Engineer: The target is a ribbon-helix-helix domain-containing protein from Thalassobaculum.

Target sequence: MQEADLNSDGKNRHRLRRNVTIGERRTSVSLEGHVWLGLSDVCQREAIDIDALCTEVDRRRVRSSMSSALRVFLLLYFRGLAEAIGNHHAAGRPDGAGHLAMALDVFSAGEQLREAA

Starting minibinder: MTKKEILKEFKKDVSKYSSNPKFYKLLQGDLEDNIDVDDILEFFKINDPDMYKIIKKYYEKLQ

Predicted starting complex, target first:
Amino acid sequence: MQEADLNSDGKNRHRLRRNVTIGERRTSVSLEGHVWLGLSDVCQREAIDIDALCTEVDRRRVRSSMSSALRVFLLLYFRGLAEAIGNHHAAGRPDGAGHLAMALDVFSAGEQLREAA
Amino acid sequence: MTKKEILKEFKKDVSKYSSNPKFYKLLQGDLEDNIDVDDILEFFKINDPDMYKIIKKYYEKLQ
């Protein structure tokens, strides 16, 4: 009868292991609750499921673990939301470019630079 | 300096970079309690040195 143990403030500070399908393979990803919530937030905003999102991040991953790649992607995504709001005069930026696509491109470019270093 | 005071300055410094409250909350969680901080630091060191400096500063203070 020990299923009632919670973190001291009800927050989930432990890593949660969840299976996701990446491409055609199942894999296990272990992340803290706040990271899973961030991924869910992106999925809701972009109308994409978690398996598809993780697949897009994995396809661009080079040296990073899956958990670290997802964390970096999330940081880039939510940073980009603020930048897009402030950027009303961007020559050369495609109109209607999605926040997801931009974050994935920045992540991919960063992974390639780390590989070359 | 208390942890609460450190996090208040962290929010102030990050807000100069991005005003998105989800961005700084996500970053705060990553700094406080994860093993991937070295990978986050390495990514930004190469790709965004200004953000790298902020992240490294507060990661060291929170240790």

Analyst: All structures and outcomes here are computed, and none has been tested experimentally.

Engineer: What happens with I40V and F44D in the binder's third helix?

Analyst: A large predicted loss. Ile40 originally touches the target's Arg71 and Leu75, and Phe44 its Leu75 and Leu76; the new design has no reliable placement. Putting a charge against leucines is probably costly, but the substitutions' effects can't be separated.

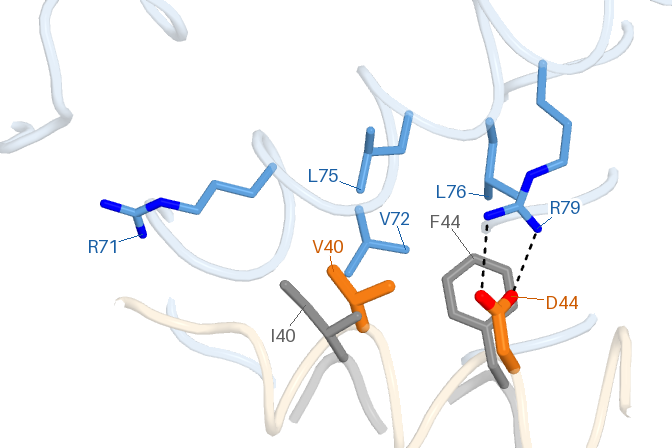
I40V and F44D near the target's Leu75 and Leu76, with old side chains gray, new ones orange and target residues blue. The close-ups each come from a single predicted structure, whose polar contacts are dashed; some don't hold up in repeat predictions, and the text doesn't count them.

Engineer: And F43K, in the same helix?

Analyst: It comes out far behind in the prediction, with no trustworthy pose. Phe43 lies against the target's Val72, Leu76, Phe107, Gly110 and Arg114. Lysine would bring positive charge to a mostly nonpolar patch beside an arginine, a likely mismatch.

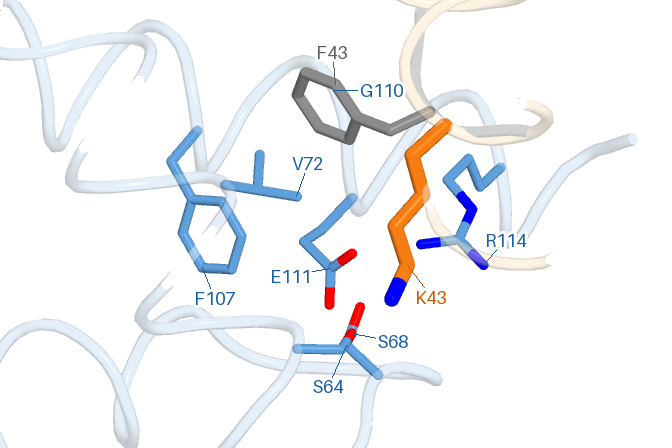
F43K laid onto the earlier pose, near the target's Val72, Phe107 and Arg114.

Engineer: What about L26D in the second helix?

Analyst: That is expected to be a much weaker binder. Leu26 rests against the target's Leu74 and Phe78, and with aspartate the placement becomes uncertain. These greasy neighbors presumably can't compensate a carboxylate for shedding water.

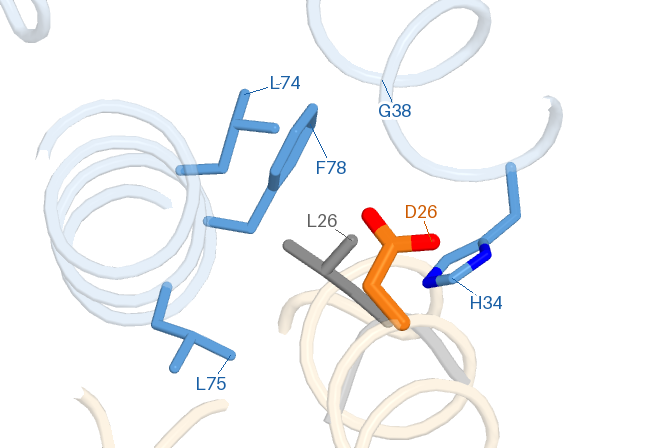
L26D laid onto the earlier pose, near the target's Leu74 and Phe78.

Engineer: How does D36N fare, in the following loop?

Analyst: The predicted loss is large. Asp36 hydrogen-bonds to the target's Ser67, touches Ser68 and forms a salt bridge with Arg71. Asparagine, similar in size but neutral, yields no dependable pose, suggesting that the charge matters.

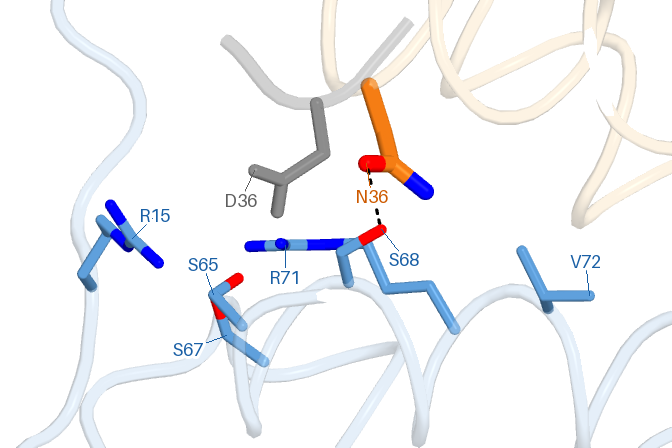
D36N near the target's Ser67, Ser68 and Arg71.

Engineer: And E42A in the third helix?

Analyst: The prediction is about level. Glu42 forms salt bridges with the target's Arg63 and Arg114, whereas alanine only grazes Arg114. The binder's Asp39 now pairs with that arginine, which may compensate. The starting design remains the reference.

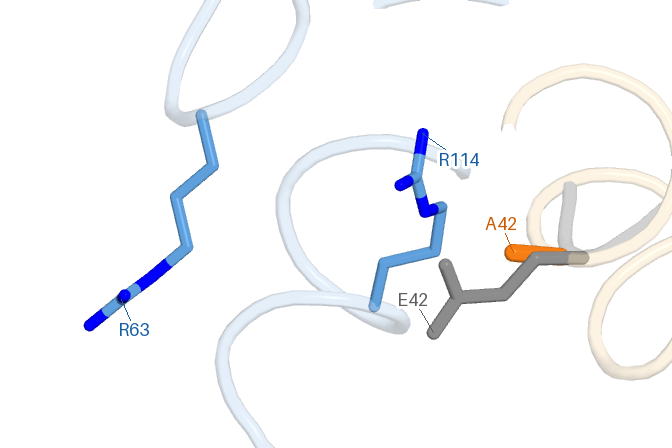
E42A near the target's Arg63 and Arg114.

Engineer: What does F43T do?

Analyst: It gives a predicted gain and becomes the reference. Threonine keeps the target's Val72 and Leu76 but gives up Phe107, Gly110 and Arg114. Elsewhere, the binder's Asp39 gains a salt bridge with Arg114 and Tyr17 a backbone hydrogen bond to Arg79, though Asp36 loses its bond to Ser67. Perhaps a small, uncharged side chain lets the helix settle better.

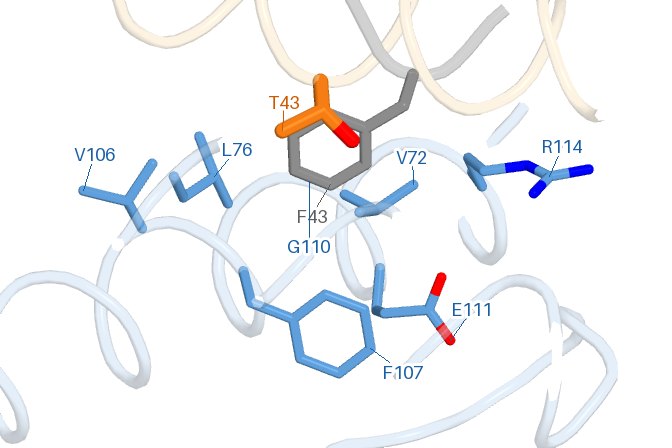
F43T near the target's Val72, Leu76 and Arg114.

Engineer: How about K25L in the second helix?

Analyst: No real predicted change, so the reference stays. Neither side chain touches the target consistently. The binder's Glu32 and Asp33 lose salt bridges to the target's Arg13, apparently at little cost.

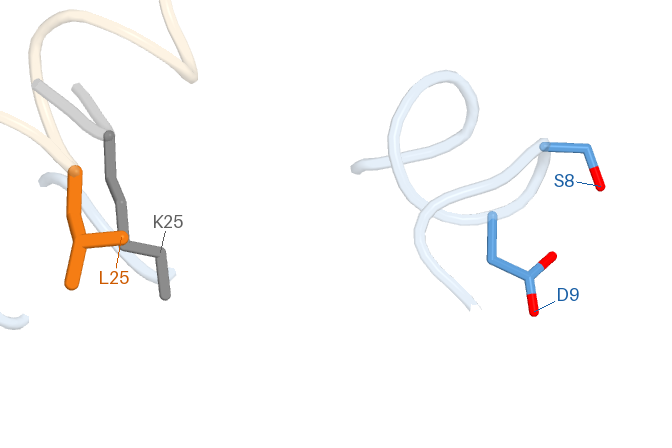
K25L with the target's Ser8 and Asp9.

Engineer: And S15M in the first helix?

Analyst: It ties with the reference in the prediction and isn't kept. Methionine, like serine, finds no lasting partner on the target.

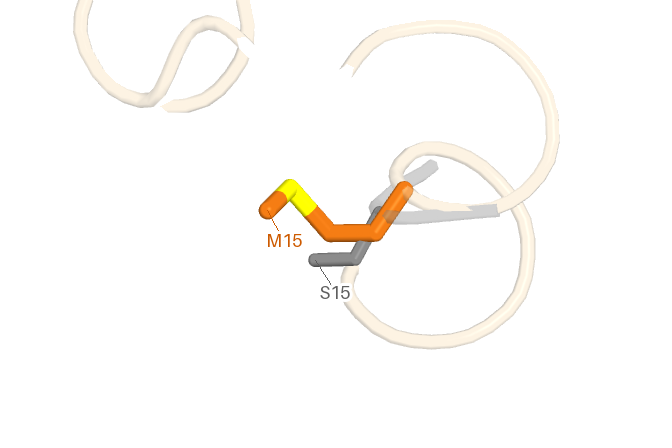
S15M, with no target residue close enough to draw.

Engineer: What comes of N47I in the third helix?

Analyst: This design is expected to be a stronger binder and becomes the reference. Asn47 touches the target's Val106 and hydrogen-bonds to its backbone. Isoleucine trades that bond for contact with Gly110 while keeping Val106, and the binder's Ile46 gains contact with Arg114. Nonpolar packing seems to suit this spot better.

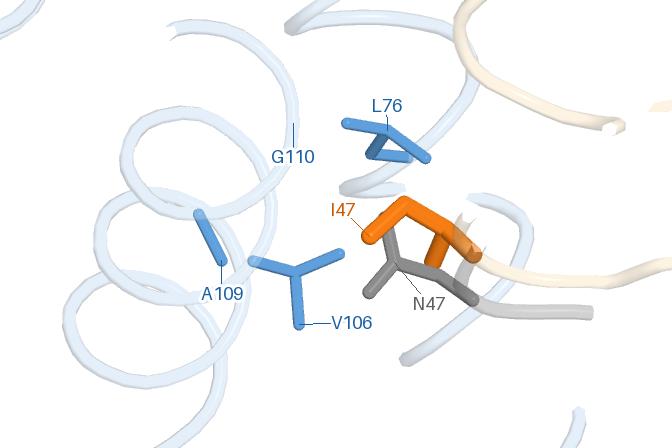
N47I near the target's Val106 and Gly110.

Engineer: What about L26I with D39S?

Analyst: Together they fall far behind in the prediction, leaving the pose unresolved. Leu26 normally meets the target's Leu74 and Phe78, while Asp39 hydrogen-bonds to Ser68 and pairs with Arg114. Altered branching or lost charge could each be responsible.

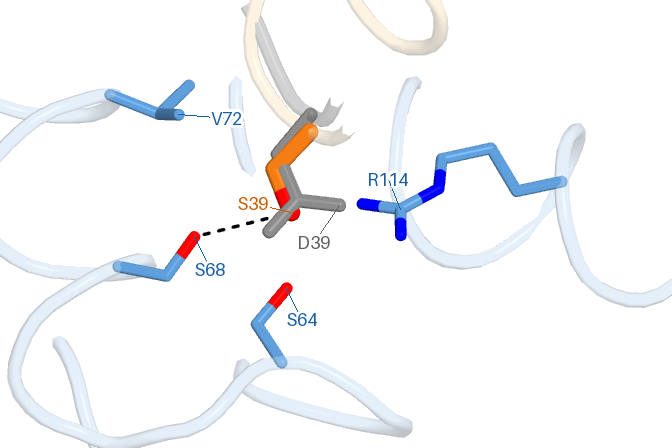
D39S near the target's Ser68 and Arg114.

Engineer: And Y17L in the first helix, with I35L in the loop?

Analyst: The pair comes out ahead in the prediction and carries forward as the reference. Leu17 preserves the backbone hydrogen bond to the target's Arg79, which needs no particular side chain. Leu35 keeps isoleucine's contact with the target's Arg71 and adds its Glu32. That may help, but neither substitution can be credited alone.

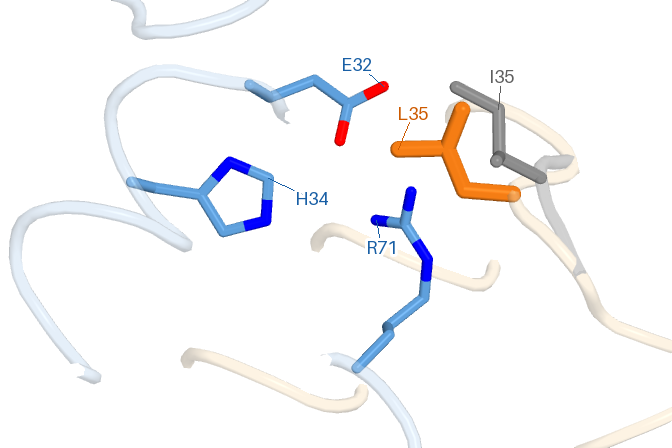
I35L near the target's Glu32 and Arg71.

Engineer: How do I40F and T43Y fare together?

Analyst: They bring a large predicted loss. Phe40 still meets the target's Leu75. Tyr43 reaches beyond Val72 to Leu76, Phe107 and Gly110, and hydrogen-bonds to Glu111. However, the binder's Asp36, Phe44 and Ile46 lose packing against Arg71, Leu76 and Arg114, respectively. The combined bulk may push these neighbors out of position.

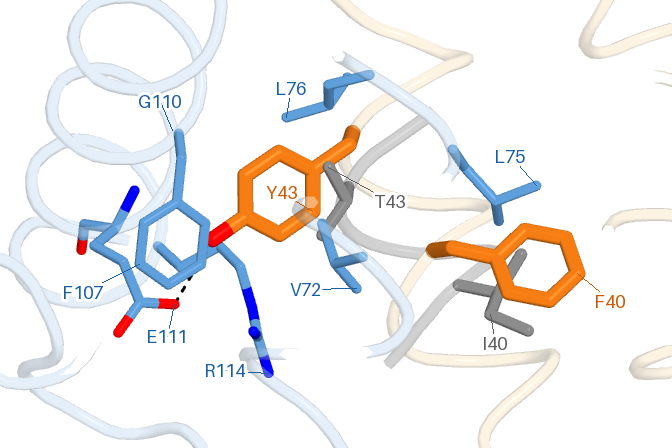
I40F and T43Y near the target's Leu75, Phe107 and Glu111.

Engineer: What about K22M in the second helix?

Analyst: Predicted binding is essentially unchanged, and the reference stands. Methionine still touches the target's Asp41 and Phe78, so lysine's salt bridge with Asp41 appears dispensable.

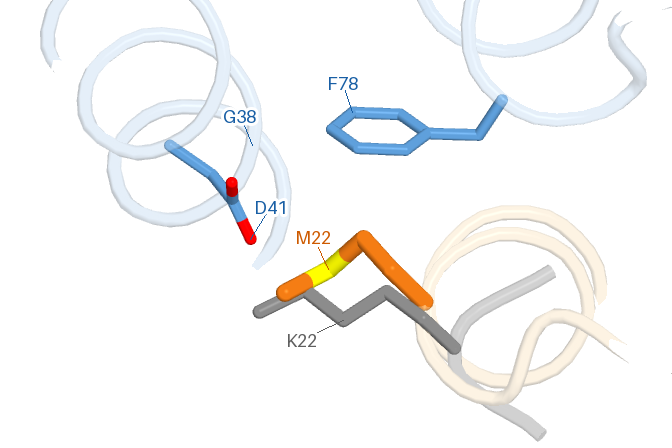
K22M near the target's Asp41 and Phe78.

Engineer: And N20M in the first loop, with D30N in the second helix?

Analyst: A much weaker binder is expected. Met20 touches the target's Phe78, Leu81 and Ala82 but loses asparagine's hydrogen bond to the Phe78 backbone. Asn30 gives up aspartate's hydrogen bond to the target's His34 and salt bridge with Arg71, only brushing Arg71 and Leu75. Either polar loss could be to blame.

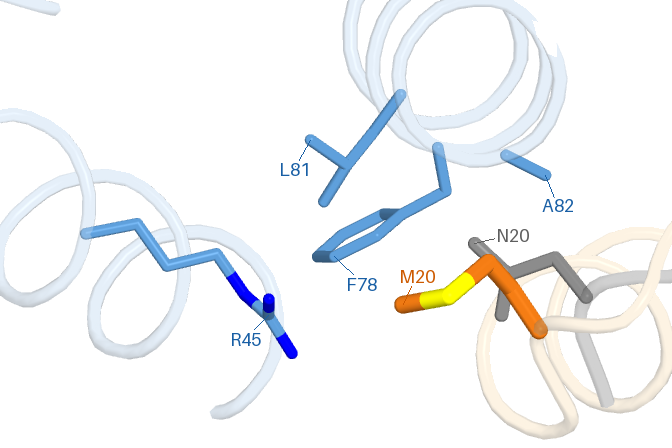
N20M near the target's Phe78, Leu81 and Ala82.

Engineer: What does F10M do in the first helix?

Analyst: The prediction hardly moves, so it isn't adopted. Neither residue makes sustained contact with the target, which probably explains the tolerance.

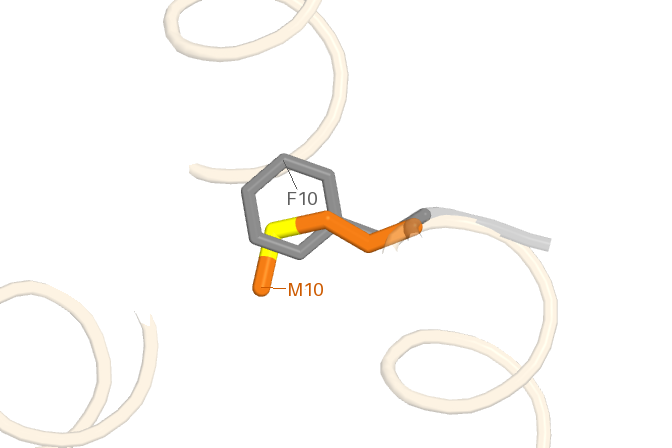
F10M, with no target residue within drawing range.

Engineer: How about L35E in the loop?

Analyst: It comes out behind in the prediction. Glutamate forms a salt bridge with the target's Arg15 but abandons leucine's contacts with Glu32 and Arg71. The binder's Asp33 also ends up near the target's like-charged Glu32. The new bridge apparently doesn't repay these costs.

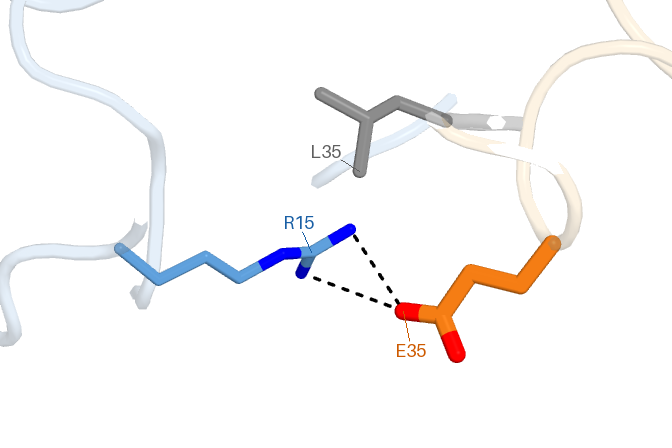
L35E near the target's Arg15, with the old binder laid onto the new pose.

Engineer: And D39S by itself?

Analyst: The predicted loss is large, even without L26I. Serine hydrogen-bonds to the target's Arg114, but aspartate's salt bridge and its bond to Ser68 are gone. The binder's Asp36 also loses packing against Arg71. Aspartate's charge and reach both seem useful.

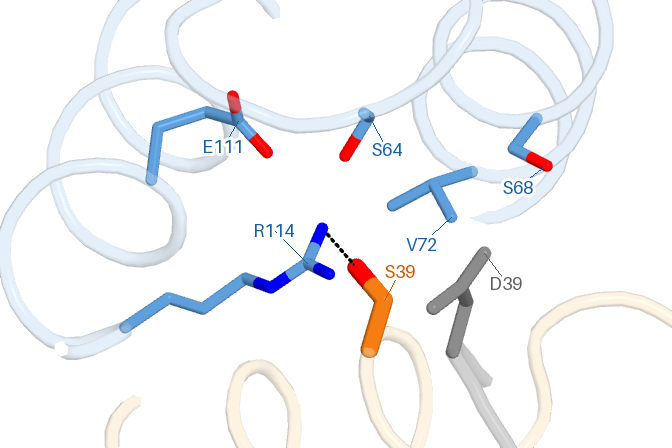
D39S near the target's Ser68, Glu111 and Arg114.

Engineer: What happens with F44W?

Analyst: It is expected to be a far weaker binder, with no credible placement. Phe44 fits against the target's Leu75 and Leu76. Tryptophan is also aromatic, but may be too large there.

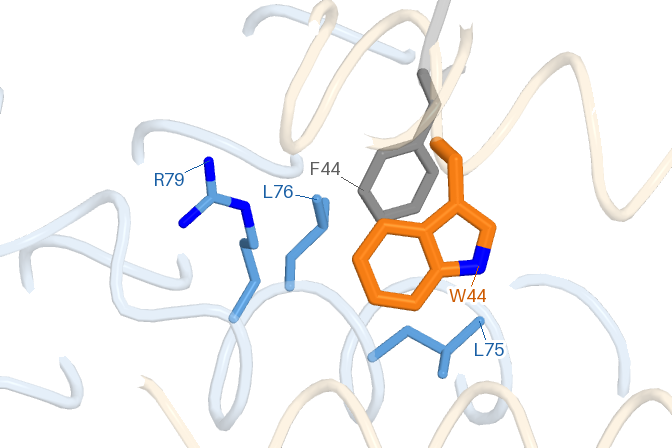
F44W laid onto the earlier pose, near the target's Leu75, Leu76 and Arg79.

Engineer: And N20T with I40F?

Analyst: This design trails far behind in the prediction, and its pose is uncertain. Threonine may not reach the target's Phe78 backbone as Asn20 does, and phenylalanine may crowd Leu75 where Ile40 fits. Their individual effects remain unknown.

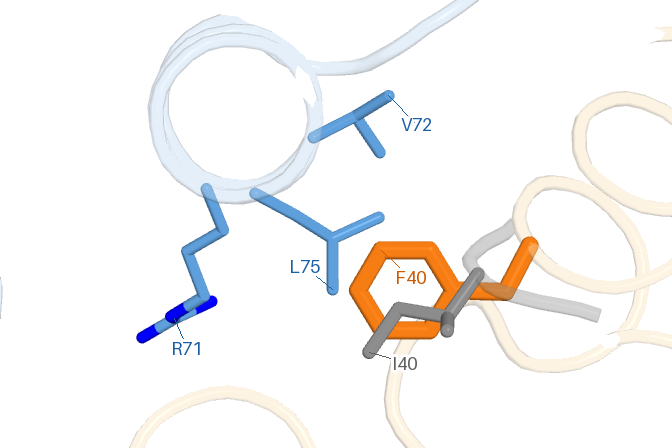
I40F near the target's Arg71, Val72 and Leu75.

Engineer: Which design is best overall?

Analyst: The one carrying Y17L, I35L, F43T and N47I, a large predicted gain over the start, with a confidently modelled interface.

Its sequence: MTKKEILKEFKKDVSKLSSNPKFYKLLQGDLEDNLDVDDILETFKIIDPDMYKIIKKYYEKLQ

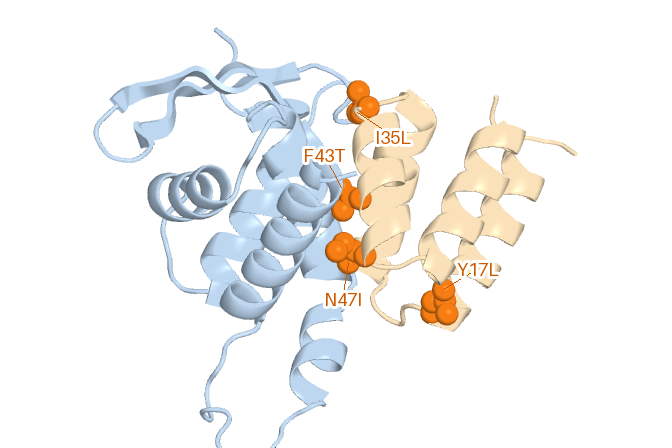
The final complex, with the target pale blue, the binder pale orange and side chains that differ from the start as orange spheres.

Engineer: What does this target want from a binder?

Analyst: The predictions favor a nonpolar center, with the binder's Phe23, Leu26, Leu27, Ile40 and Phe44 covering the target's Leu74, Leu75, Leu76 and Phe78. Around it they favor aspartates at binder positions 36 and 39, facing Arg71 and Arg114. The binder's Asp30 and Asn20 also look worth keeping, though they change only in paired substitutions.

Binder position 43 does best with small, uncharged threonine, and 35 with leucine rather than glutamate. Isoleucine is favored at 47, although its contacts don't persist in the final model. Positions 10, 15, 22, 25 and 42 tolerate the substitutions tried.

The predictions argue against putting charge on the nonpolar patch, neutralizing those aspartates, or adding bulk at 44 and possibly 40 and 43. New contacts can still accompany a predicted loss when established ones give way.